# An antibody Fv against a helix-turn-helix regulator

An isoleucine stands out at this site, a hydrophobic side chain among mostly charged and polar neighbours. It belongs to the target, a helix-turn-helix transcriptional regulator from Lactobacillales. All structures and changes in binding described here are computed, and none is confirmed by measurement.

Target sequence: MYKYLTEVNFEKNSLEYKNILVKLGKNIKHHRIEQDYSLTDVSVMTDISTSYLSKLENGKAPKPSVYTFLKICIAIKMEPRLLFNKVNLFLL

Starting Fv: VH: QVQLVESGAEVKKPGSSVKVSCKASGGSLRTYEISWVRQAPGQGPEWMGGIIAILGTTKYAPKFQGRVTITADDFAGTVYMELSSLRSEDTAMYYCAKVDSTDDNTFFFVWGKGTTVTVSS VL: QSVLTQPPSVSAAPGQKVTISCSGSSSNIGRGDVSWYQQLPGTAPKLLIYDNDYRPSGIPDRFSGSKSGTSATLGITGLQTGDEADYYCGTGDISLNEPGVFGGGTKLTVL

The two are predicted to dock like this:
């Protein structure tokens, strides 16, 4: 376990990380649309541009922060655990 | 439960213009992106363009650039599409739709009932 | 005519499964997400699937979507006579500079 913790270091630009960002983004997008929020609605509520929100929802936003994800979750009334729905880190 | 309703069917002569409206029942279209899509008889749907009313942002399909104008009245919650220089091949069912877009991909998650525009000489 | 090619028609018996293909290219399906629409006779299209495989609320799980390479597939199981309709795929195409391109449609007949 100690050696495993010191080796947990996947690259922020790796295919694995990018695939996770796509899943997080799609979970946000799907919840937003089910709640009948437009990208413009979320942009107004969060002060995040629609361009950045669109990129984030498609896993294309550069280095999104936990703060950014939580702001969006609050705006669309999404429980933060749903952000990680169908995200699987341990497919080995 | 937002429903989209287009204005009534129209019969037009070649060379004229048509202006179709789209209203949301019980809500506002202000922050949504609304697209216009047409469908000729026996054909697939064809995207014409769209607008985000609060931003005034419009985008048009290259095929319709210069002939189509999409506008919005924020207070009435109404979106309009005007197609000019009508030809017989413009005869189609015209829909407004609530959409979600990226720069290069749009999908149409709520469609209006549609309205017929017939162009005949 | 469309850059998205669908078979003109498919048919199957009630209770059976059918698939509807949508063939594109690297300028559309190969880089973008696919949506599927059902158009019952005399009605407006209705969204069935977006983001390749996501069903919005109210769409039965008999409908499924997938994408591989430059092709997408709509699957329908447990066919019902009420599934008789035209089905369209949709996506953007960067070469045409069009974010909303539709296939020519597939007529499903339930025999």
């Amino acid at each position: 376990m100690y050696k495993y913790l010191t080796e947990v270091n996947f690259e922020k630009n790796s295919l694995e990380y990018k695939n996770i960002l796509v899943k997080l983004g799609k979970n946000i997008k799907h919840h937003r649309i089910e709640q009948d929020y437009s990208l413009t609605d979320v942009s107004v509520m969060t002060d995040i541009s629609t361009s950045y929100l669109s990129k984030l929802e498609n896993g294309k936003a550069p280095k999104p922060s936990v703060y950014t994800f939580l702001k969006i979750c609050i705006a669309i009334k999404m429980e933060p655990r749903l952000l990680f729905n169908k995200v699987n880190l341990f497919l080995l | 439960q937002v429903q989209l309703v287009e204005s009534g069917a129209e019969v037009k002569k070649p060379g004229s213009s048509v202006k179709v409206s789209c209203k949301a029942s019980g809500g506002s279209l202000r922050t949504y992106e609304i697209s216009w899509v047409r469908q000729a008889p026996g054909q697939g749907p064809e995207w014409m363009g769209g607008i985000i009313a609060i931003l005034g942002t419009t985008k048009y399909a290259p095929k319709f650039q210069g002939r189509v104008t999409i506008t919005a009245d924020d207070f009435a919650g109404t979106v309009y599409m005007e197609l000019s220089s009508l030809r017989s091949e413009d005869t189609a069912m015209y829909y407004c739709a609530k959409v979600d877009s990226t720069d290069d991909n749009t999908f149409f998650f709520v469609w209006g009932k549609g309205t017929t525009v017939t162009v005949s000489s | 005519q469309s850059v998205l090619t669908q078979p003109p028609s498919v048919s199957a018996a009630p209770g059976q499964k059918v698939t509807i293909s949508c063939s594109g290219s690297s300028s559309n399906i190969g880089r973008g997400d696919v949506s599927w629409y059902q158009q019952l006779p005399g009605t407006a299209p209705k969204l069935l699937i977006y983001d390749n495989d996501y069903r919005p609320s109210g769409i039965p799980d008999r409908f499924s979507g997938s994408k591989s390479g430059t092709s997408a597939t709509l699957g329908i199981t447990g066919l019902q006579t009420g599934d008789e309709a035209d089905y369209y795929c949709g996506t953007g195409d960067i070469s045409l500079n069009e974010p909303g391109v539709f296939g020519g449609g597939t007529k499903l007949t339930v025999l």

Numbering is sequential along each chain, not by an antibody scheme. Antibody residues are labelled heavy or light.

The target's Ile33 shares a helical stretch with Lys26, Lys29, His30, Arg32 and Glu34. A loop carrying Asp36 and Ser38 leads on to Thr40 and Asp41, while Ser54, Glu57 and Asn58 lie on a later helix. Initially the light chain faces the lysines, His30 and Glu34, the heavy chain covers Arg32 and the stretch from Asp36 to Asp41, and both touch Ile33. Each round modifies the parent sequence, the best design so far.

## 1. Heavy T31D + D100W + S101I + light S57G

The predicted verdict on these substitutions is greatly reduced binding. In the parent, heavy Thr31 in CDR-H1 hydrogen-bonds to target Asp41, and heavy Asp100 in CDR-H3 forms a salt bridge with target Arg32. Heavy Ser101 and light Ser57 contribute little through their side chains.

The variant cannot be placed reliably, so its contacts are unknown. Putting a carboxylate near Asp41 while removing the partner of Arg32 is a plausible cause. The parent stays.

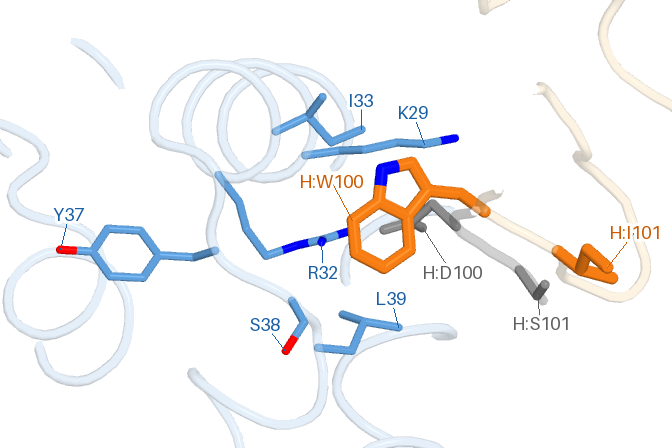
Heavy D100W + S101I near target Arg32, Ile33 and Leu39, with old side chains gray, new ones orange and target residues blue. Only one of the repeated predictions is pictured each time, with dashes for its possible hydrogen bonds; the description keeps to bonds found in a majority of the models.

## 2. Heavy Y32L + I54V + F107W + F109W

For modelled binding, this combination is harmful. Heavy Tyr32 in CDR-H1 hydrogen-bonds to target Asp36 and rests against Ser38, whereas leucine has no polar group and makes no lasting contact. Heavy Val54 stays peripheral, and heavy Trp107 keeps the phenylalanine's contacts with target Lys29 and Ile33.

Heavy Trp109 spreads over target Ile33 and the adjoining loop, but the extra coverage apparently does not repay the losses around CDR-H1. The set is dropped.

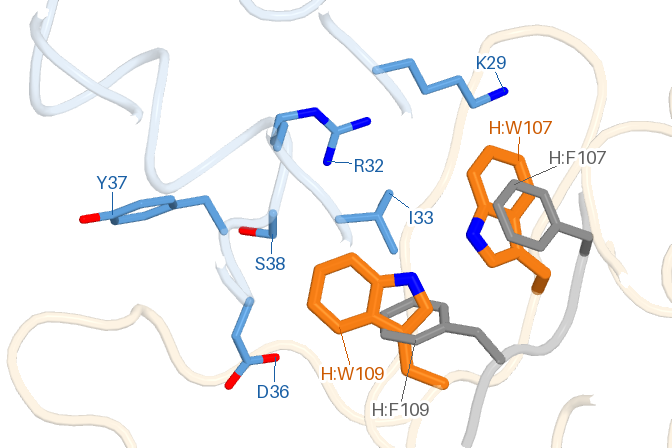
Heavy F109W + F107W beside target Lys29, Ile33, Asp36 and Tyr37.

## 3. Light Y50V

The predicted affinity of the light Y50V variant comes out far behind the parent. This framework tyrosine, just before CDR-L2, lies against target His30 and Ile33. Valine keeps only Ile33, and across the interface heavy Tyr32 and Lys98 lose their side-chain bonds to target Asp36.

A short, branched side chain probably cannot reach His30, which may let the whole Fv settle differently. Tyrosine stays.

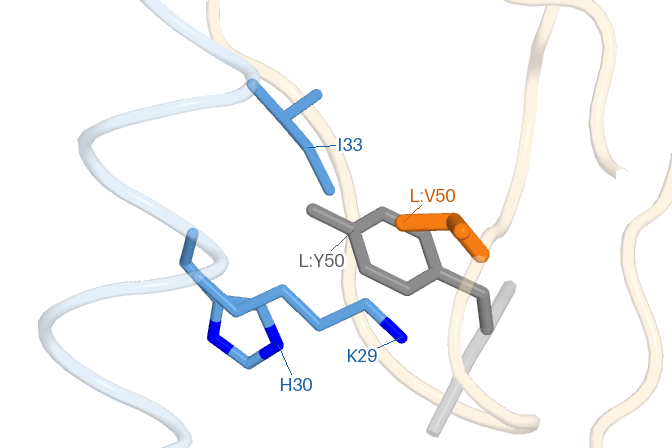
Light Y50V beside target Lys29, His30 and Ile33.

## 4. Heavy T31N + D100Y + T102N + light P56N

When these substitutions enter the parent, computed binding declines sharply. Heavy Asn31 only grazes the target, losing the threonine's hydrogen bonds. Heavy Tyr100 touches target Ile33 and Ser38 and bonds to Asp36, but gives up the salt bridge with Arg32. Heavy Asn102 remains marginal, and light Asn56 loses the proline's faint contact with target Glu34.

The changes at heavy 31 and 100 are the likeliest causes, though neither is isolated. Nothing carries forward.

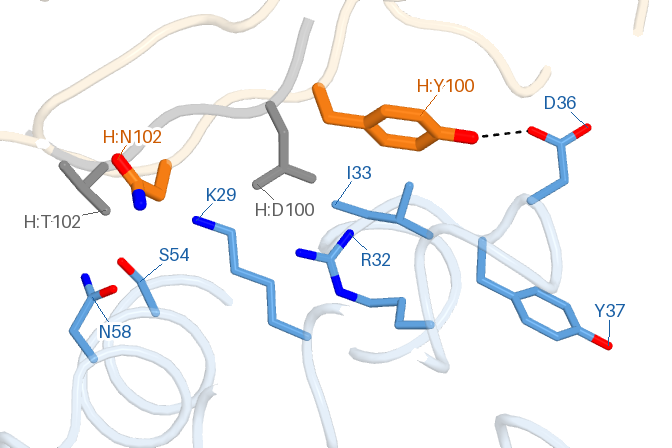
Heavy D100Y + T102N among target Arg32, Ile33, Asp36, Ser54 and Asn58.

## 5. Heavy Y32H + D103G

Binding-wise, this variant is predicted to be improved. Heavy His32, also a polar ring, preserves the tyrosine's contacts with target Asp36 and Ser38. In CDR-H3, heavy Asp103 has no stable partner, while the glycine replacing it makes a backbone hydrogen bond to target Ser54. Heavy Phe109 also settles onto target Ile33.

Glycine may let the loop approach the later helix, although the credit cannot be split between the substitutions. Both enter the parent sequence.

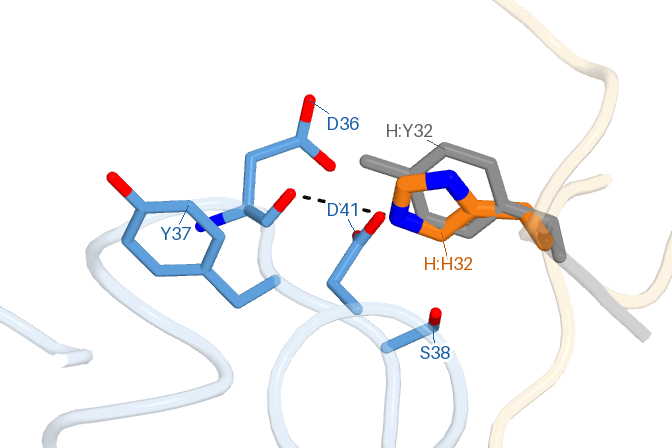
Heavy Y32H beside target Asp36, Ser38 and Asp41.

## 6. Light Y50H

The computed verdict on light Y50H is essentially unchanged binding. Histidine gives up the tyrosine's contact with target Ile33, but still lies against His30 and adds a hydrogen bond to it. Nearby, light Asp51 loses its bonds to target Lys26 and His30.

Read alongside valine, this suggests that a ring reaching His30 matters more here than contact with Ile33. The parent keeps tyrosine.

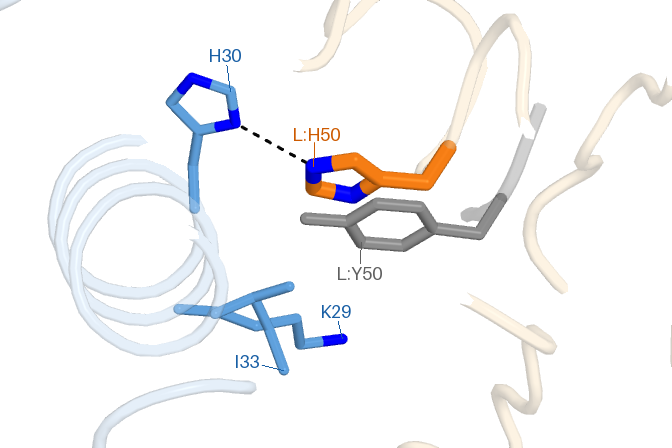
Light Y50H next to target Lys29, His30 and Ile33.

## 7. Heavy T31Y + T102Q + light D51Y + S57Y

For predicted binding, this set is severely harmful. In the parent, light Asp51 in CDR-L2 pairs with target Lys26 and Lys29, heavy Thr31 fits against Thr40 and Asp41, heavy Thr102 touches Ser54, and the backbone of light Ser57 bonds to Glu34.

No dependable complex emerges for the variant. Every replacement is larger and a well-paired charge disappears, so crowding and lost attraction are both possible. The set is discarded.

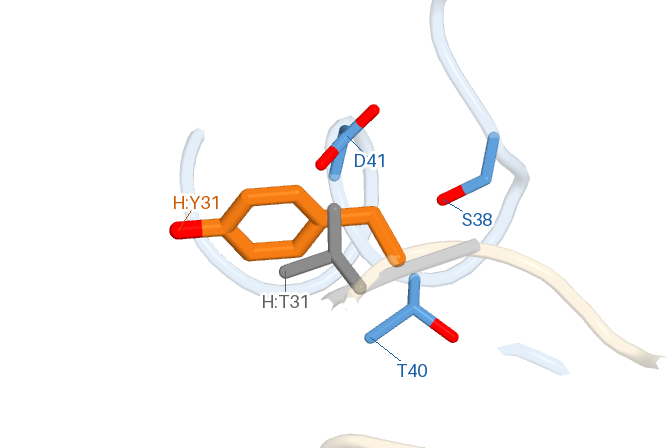
Heavy T31Y near target Ser38, Thr40 and Asp41.

## 8. Light N97D

The modelled affinity of light N97D comes out about even with the parent. Neither asparagine nor aspartate at this CDR-L3 position makes lasting contact with the target. The added charge is presumably too distant to matter, and asparagine stays.

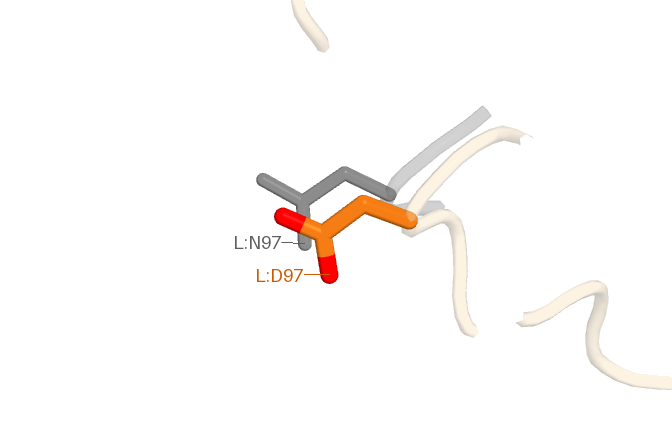
Light N97D, with no target residue close enough to be drawn.

## 9. Heavy H32R

With heavy H32R in the parent, predicted binding holds steady. Arginine keeps the hydrogen bond to the backbone of target Asp36 and forms salt bridges with Asp36 and Asp41. It loses the histidine's contact with Ser38, and heavy Thr31 no longer rests on Asp41.

A positive charge suits this acidic patch, but exposed salt bridges may only offset the lost packing. Histidine stays.

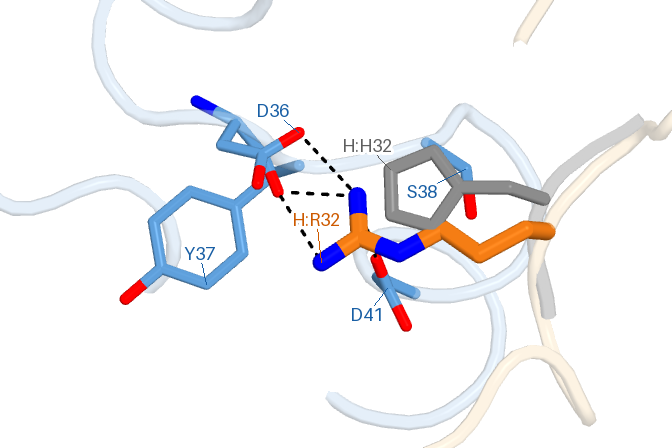
Heavy H32R facing target Asp36, Ser38 and Asp41.

## 10. Heavy L55G + light Y54Q

Binding-wise, this variant is heavily impaired in the prediction. Heavy Leu55 in CDR-H2 only brushes target Thr40, and glycine loses even that. Light Tyr54 in CDR-L2 lies against target His30, whereas glutamine merely skims Lys26. Light Tyr50 also trades its packing on target His30 and Ile33 for a hydrogen bond, and light Asp33 loses its salt bridge to Lys26.

Loss of the aromatic cover on His30 is the likelier explanation, though glycine could also loosen CDR-H2. Neither is kept.

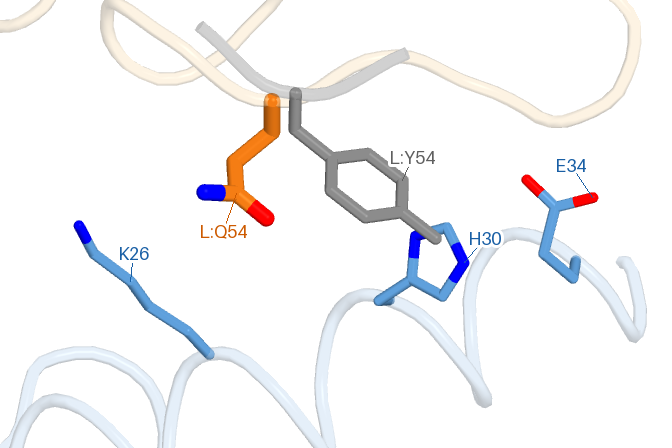
Light Y54Q near target Lys26, His30 and Glu34.

## 11. Heavy L29I + T102S + F109L + light G92S

The predicted verdict on this combination is improved binding. Heavy Thr102 simply rests against target Ser54, while the smaller serine hydrogen-bonds to Ser54 and Asn58. Heavy Asn105 also reaches Asn58. Heavy Leu109 preserves the phenylalanine's contact with target Ile33, and heavy 29 and light 92 remain outside the interface.

The new polar contacts may explain the gain, which comes even though heavy His32 lets go of target Asp36. No substitution is isolated, and all join the parent sequence.

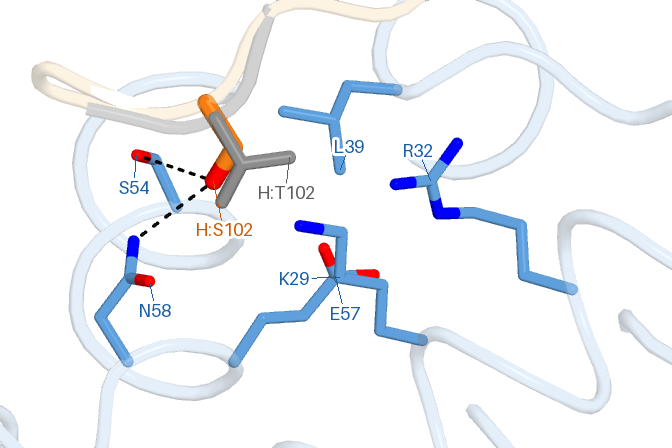
Heavy T102S near target Lys29, Ser54, Glu57 and Asn58.

## 12. Heavy T31Q + G103S + light P56N + S57H

For computed binding, these substitutions are harmful. Heavy Gln31 keeps the backbone bond to target Ser38 but loses the threonine's other hydrogen bonds, to Ser38 and Asp41. Heavy Ser103 lacks the glycine's bond to target Ser54, and heavy Ser102 and Asn105 lose their bonds to that helix too. Light Asn56 drifts from target Glu34, and light His57 no longer bonds to it.

Even a small side chain at heavy 103 may disturb the loop, but the losses are too widespread to assign. The parent stays.

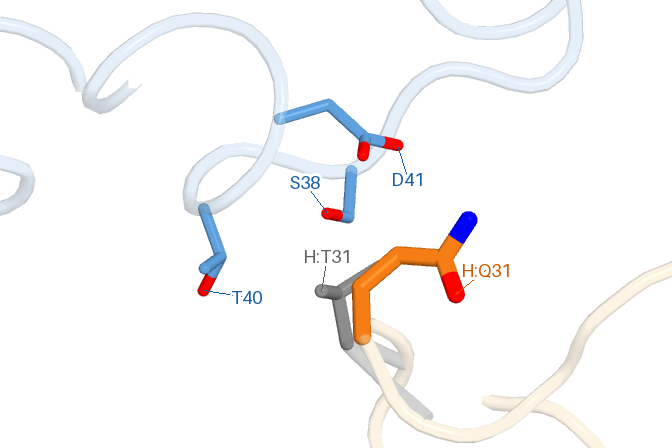
Heavy T31Q beside target Ser38, Thr40 and Asp41.

## 13. Heavy H32D + G103S + F107Q + light P56N

The expected affinity of this variant comes out behind the parent. Heavy Asp32 replaces the histidine's contact with target Ser38 with a negative charge near Asp41, probably a repulsive one. Heavy Gln107 trades contact with target Ile33 for a hydrogen bond to Lys29.

Heavy Ser103 again lacks the bond to target Ser54, and with light Asn56 present, light Ser57 loses its bond to Glu34. Any of these could contribute, and none carries forward.

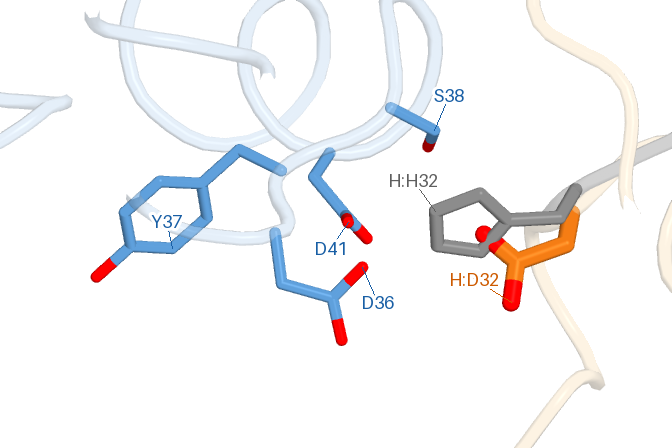
Heavy H32D near target Asp36, Ser38 and Asp41.

## 14. Heavy T31A + S102L + G103H + light D51V

When this set is introduced, modelled binding declines. Heavy Ala31 and Leu102 have no hydroxyl, and both fall out of contact. Heavy His103 lies on target Thr50, Ser51 and Ser54 in place of the glycine's backbone bond. Light Val51 still touches target Lys26 and Lys29 but cannot pair with their charges.

The Fv shifts on the target, suggesting that these polar contacts collectively help position it. The parent stays.

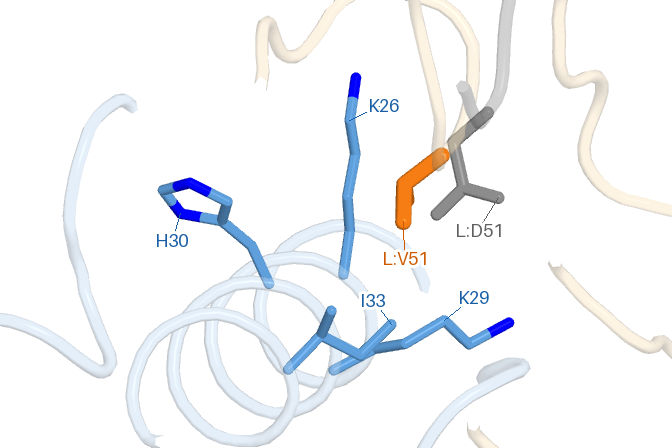
Light D51V beside target Lys26, Lys29 and His30.

## 15. Heavy F107V

Binding-wise, heavy F107V is predicted to be an improvement. The CDR-H3 phenylalanine touches target Ile33, whereas valine only brushes Lys29. Heavy Ser102 now rests against Lys29 and switches a hydrogen bond from target Ser54 to Glu57, while heavy His32 regains contact with Asp36.

The gain belongs to this substitution but seems indirect: a compact side chain may let the loop seat better while other residues cover Ile33. Tryptophan and glutamine here came with other changes, so they offer no clean comparison. Valine enters the parent sequence.

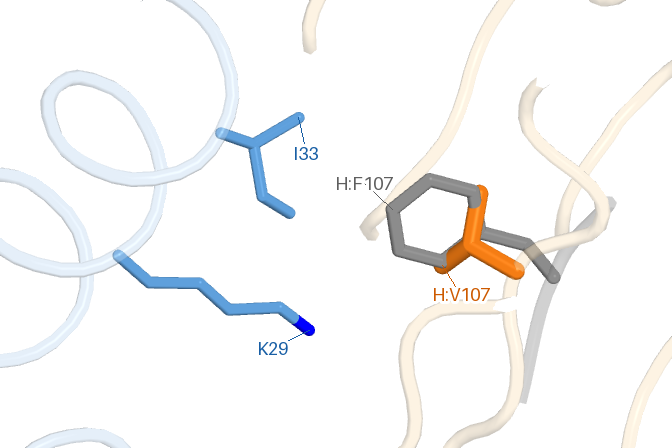
Heavy F107V near target Lys29 and Ile33.

## 16. Light D51N + S57W

The computed verdict on this pair is reduced binding. Light Asn51 hydrogen-bonds to target Lys29 but loses the aspartate's salt bridges and its contacts with Lys26 and His30. Light Trp57 keeps the backbone bond to target Glu34. Light Tyr50 gains hydrogen bonds, while heavy Leu109 leaves target Ile33.

Asparagine is nearly the same shape as aspartate, so the missing charge is the likeliest cause, although tryptophan may contribute. Neither is kept.

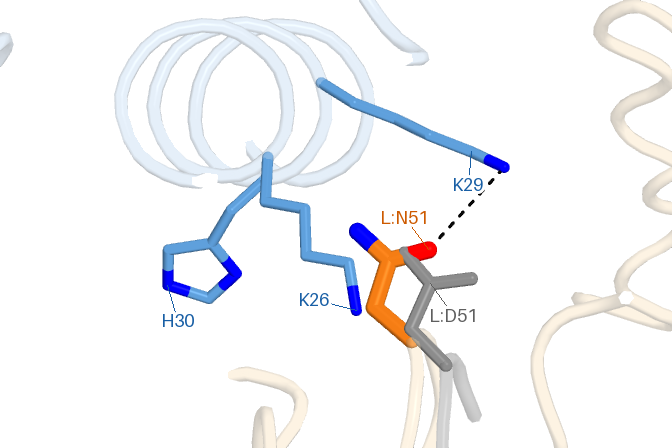
Light D51N beside target Lys26, Lys29 and His30.

## The resulting design

The best design is the parent from round 15, carrying heavy L29I + Y32H + T102S + D103G + F107V + F109L + light G92S. Its interface is modelled with confidence, and it is predicted to bind far better than the starting Fv.

Final Fv: VH: QVQLVESGAEVKKPGSSVKVSCKASGGSIRTHEISWVRQAPGQGPEWMGGIIAILGTTKYAPKFQGRVTITADDFAGTVYMELSSLRSEDTAMYYCAKVDSSGDNTVFLVWGKGTTVTVSS VL: QSVLTQPPSVSAAPGQKVTISCSGSSSNIGRGDVSWYQQLPGTAPKLLIYDNDYRPSGIPDRFSGSKSGTSATLGITGLQTGDEADYYCGTSDISLNEPGVFGGGTKLTVL

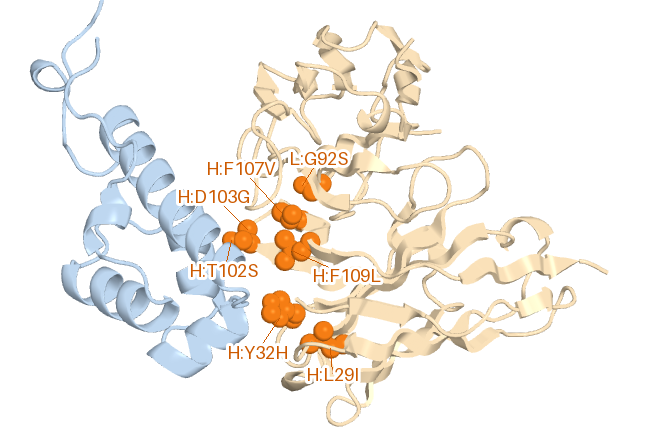
The whole final complex, with the target pale blue, the binder pale orange and side chains that differ from the start as orange spheres.

## What this target wants

Along the target's basic helix, the predictions favor acidic partners: light Asp33 and Asp51 for the lysines, and heavy Asp100 for Arg32. Target His30 appears to want rings, with tyrosine or histidine at light 50 and probably tyrosine at light 54. Ile33 needs only modest hydrophobic cover, supplied here by light Tyr50 and heavy Leu109.

Around target Asp36 and Asp41, the predictions favor a small hydroxyl side chain at heavy 31, a polar ring or arginine at heavy 32, and lysine at heavy 98. In CDR-H3 they favor compact residues: serine at heavy 102 and glycine at 103 against the Ser54 helix, and valine at 107.

They argue against a short aliphatic residue at light 50, acids in CDR-H1 near target Asp41, removing the charge at light 51 or heavy 100, and adding bulk merely to cover more surface. The evidence is firmest at light 50 and heavy 107 and for arginine at heavy 32, where substitutions are tested alone. The rest is inferred from combinations and modelled contacts.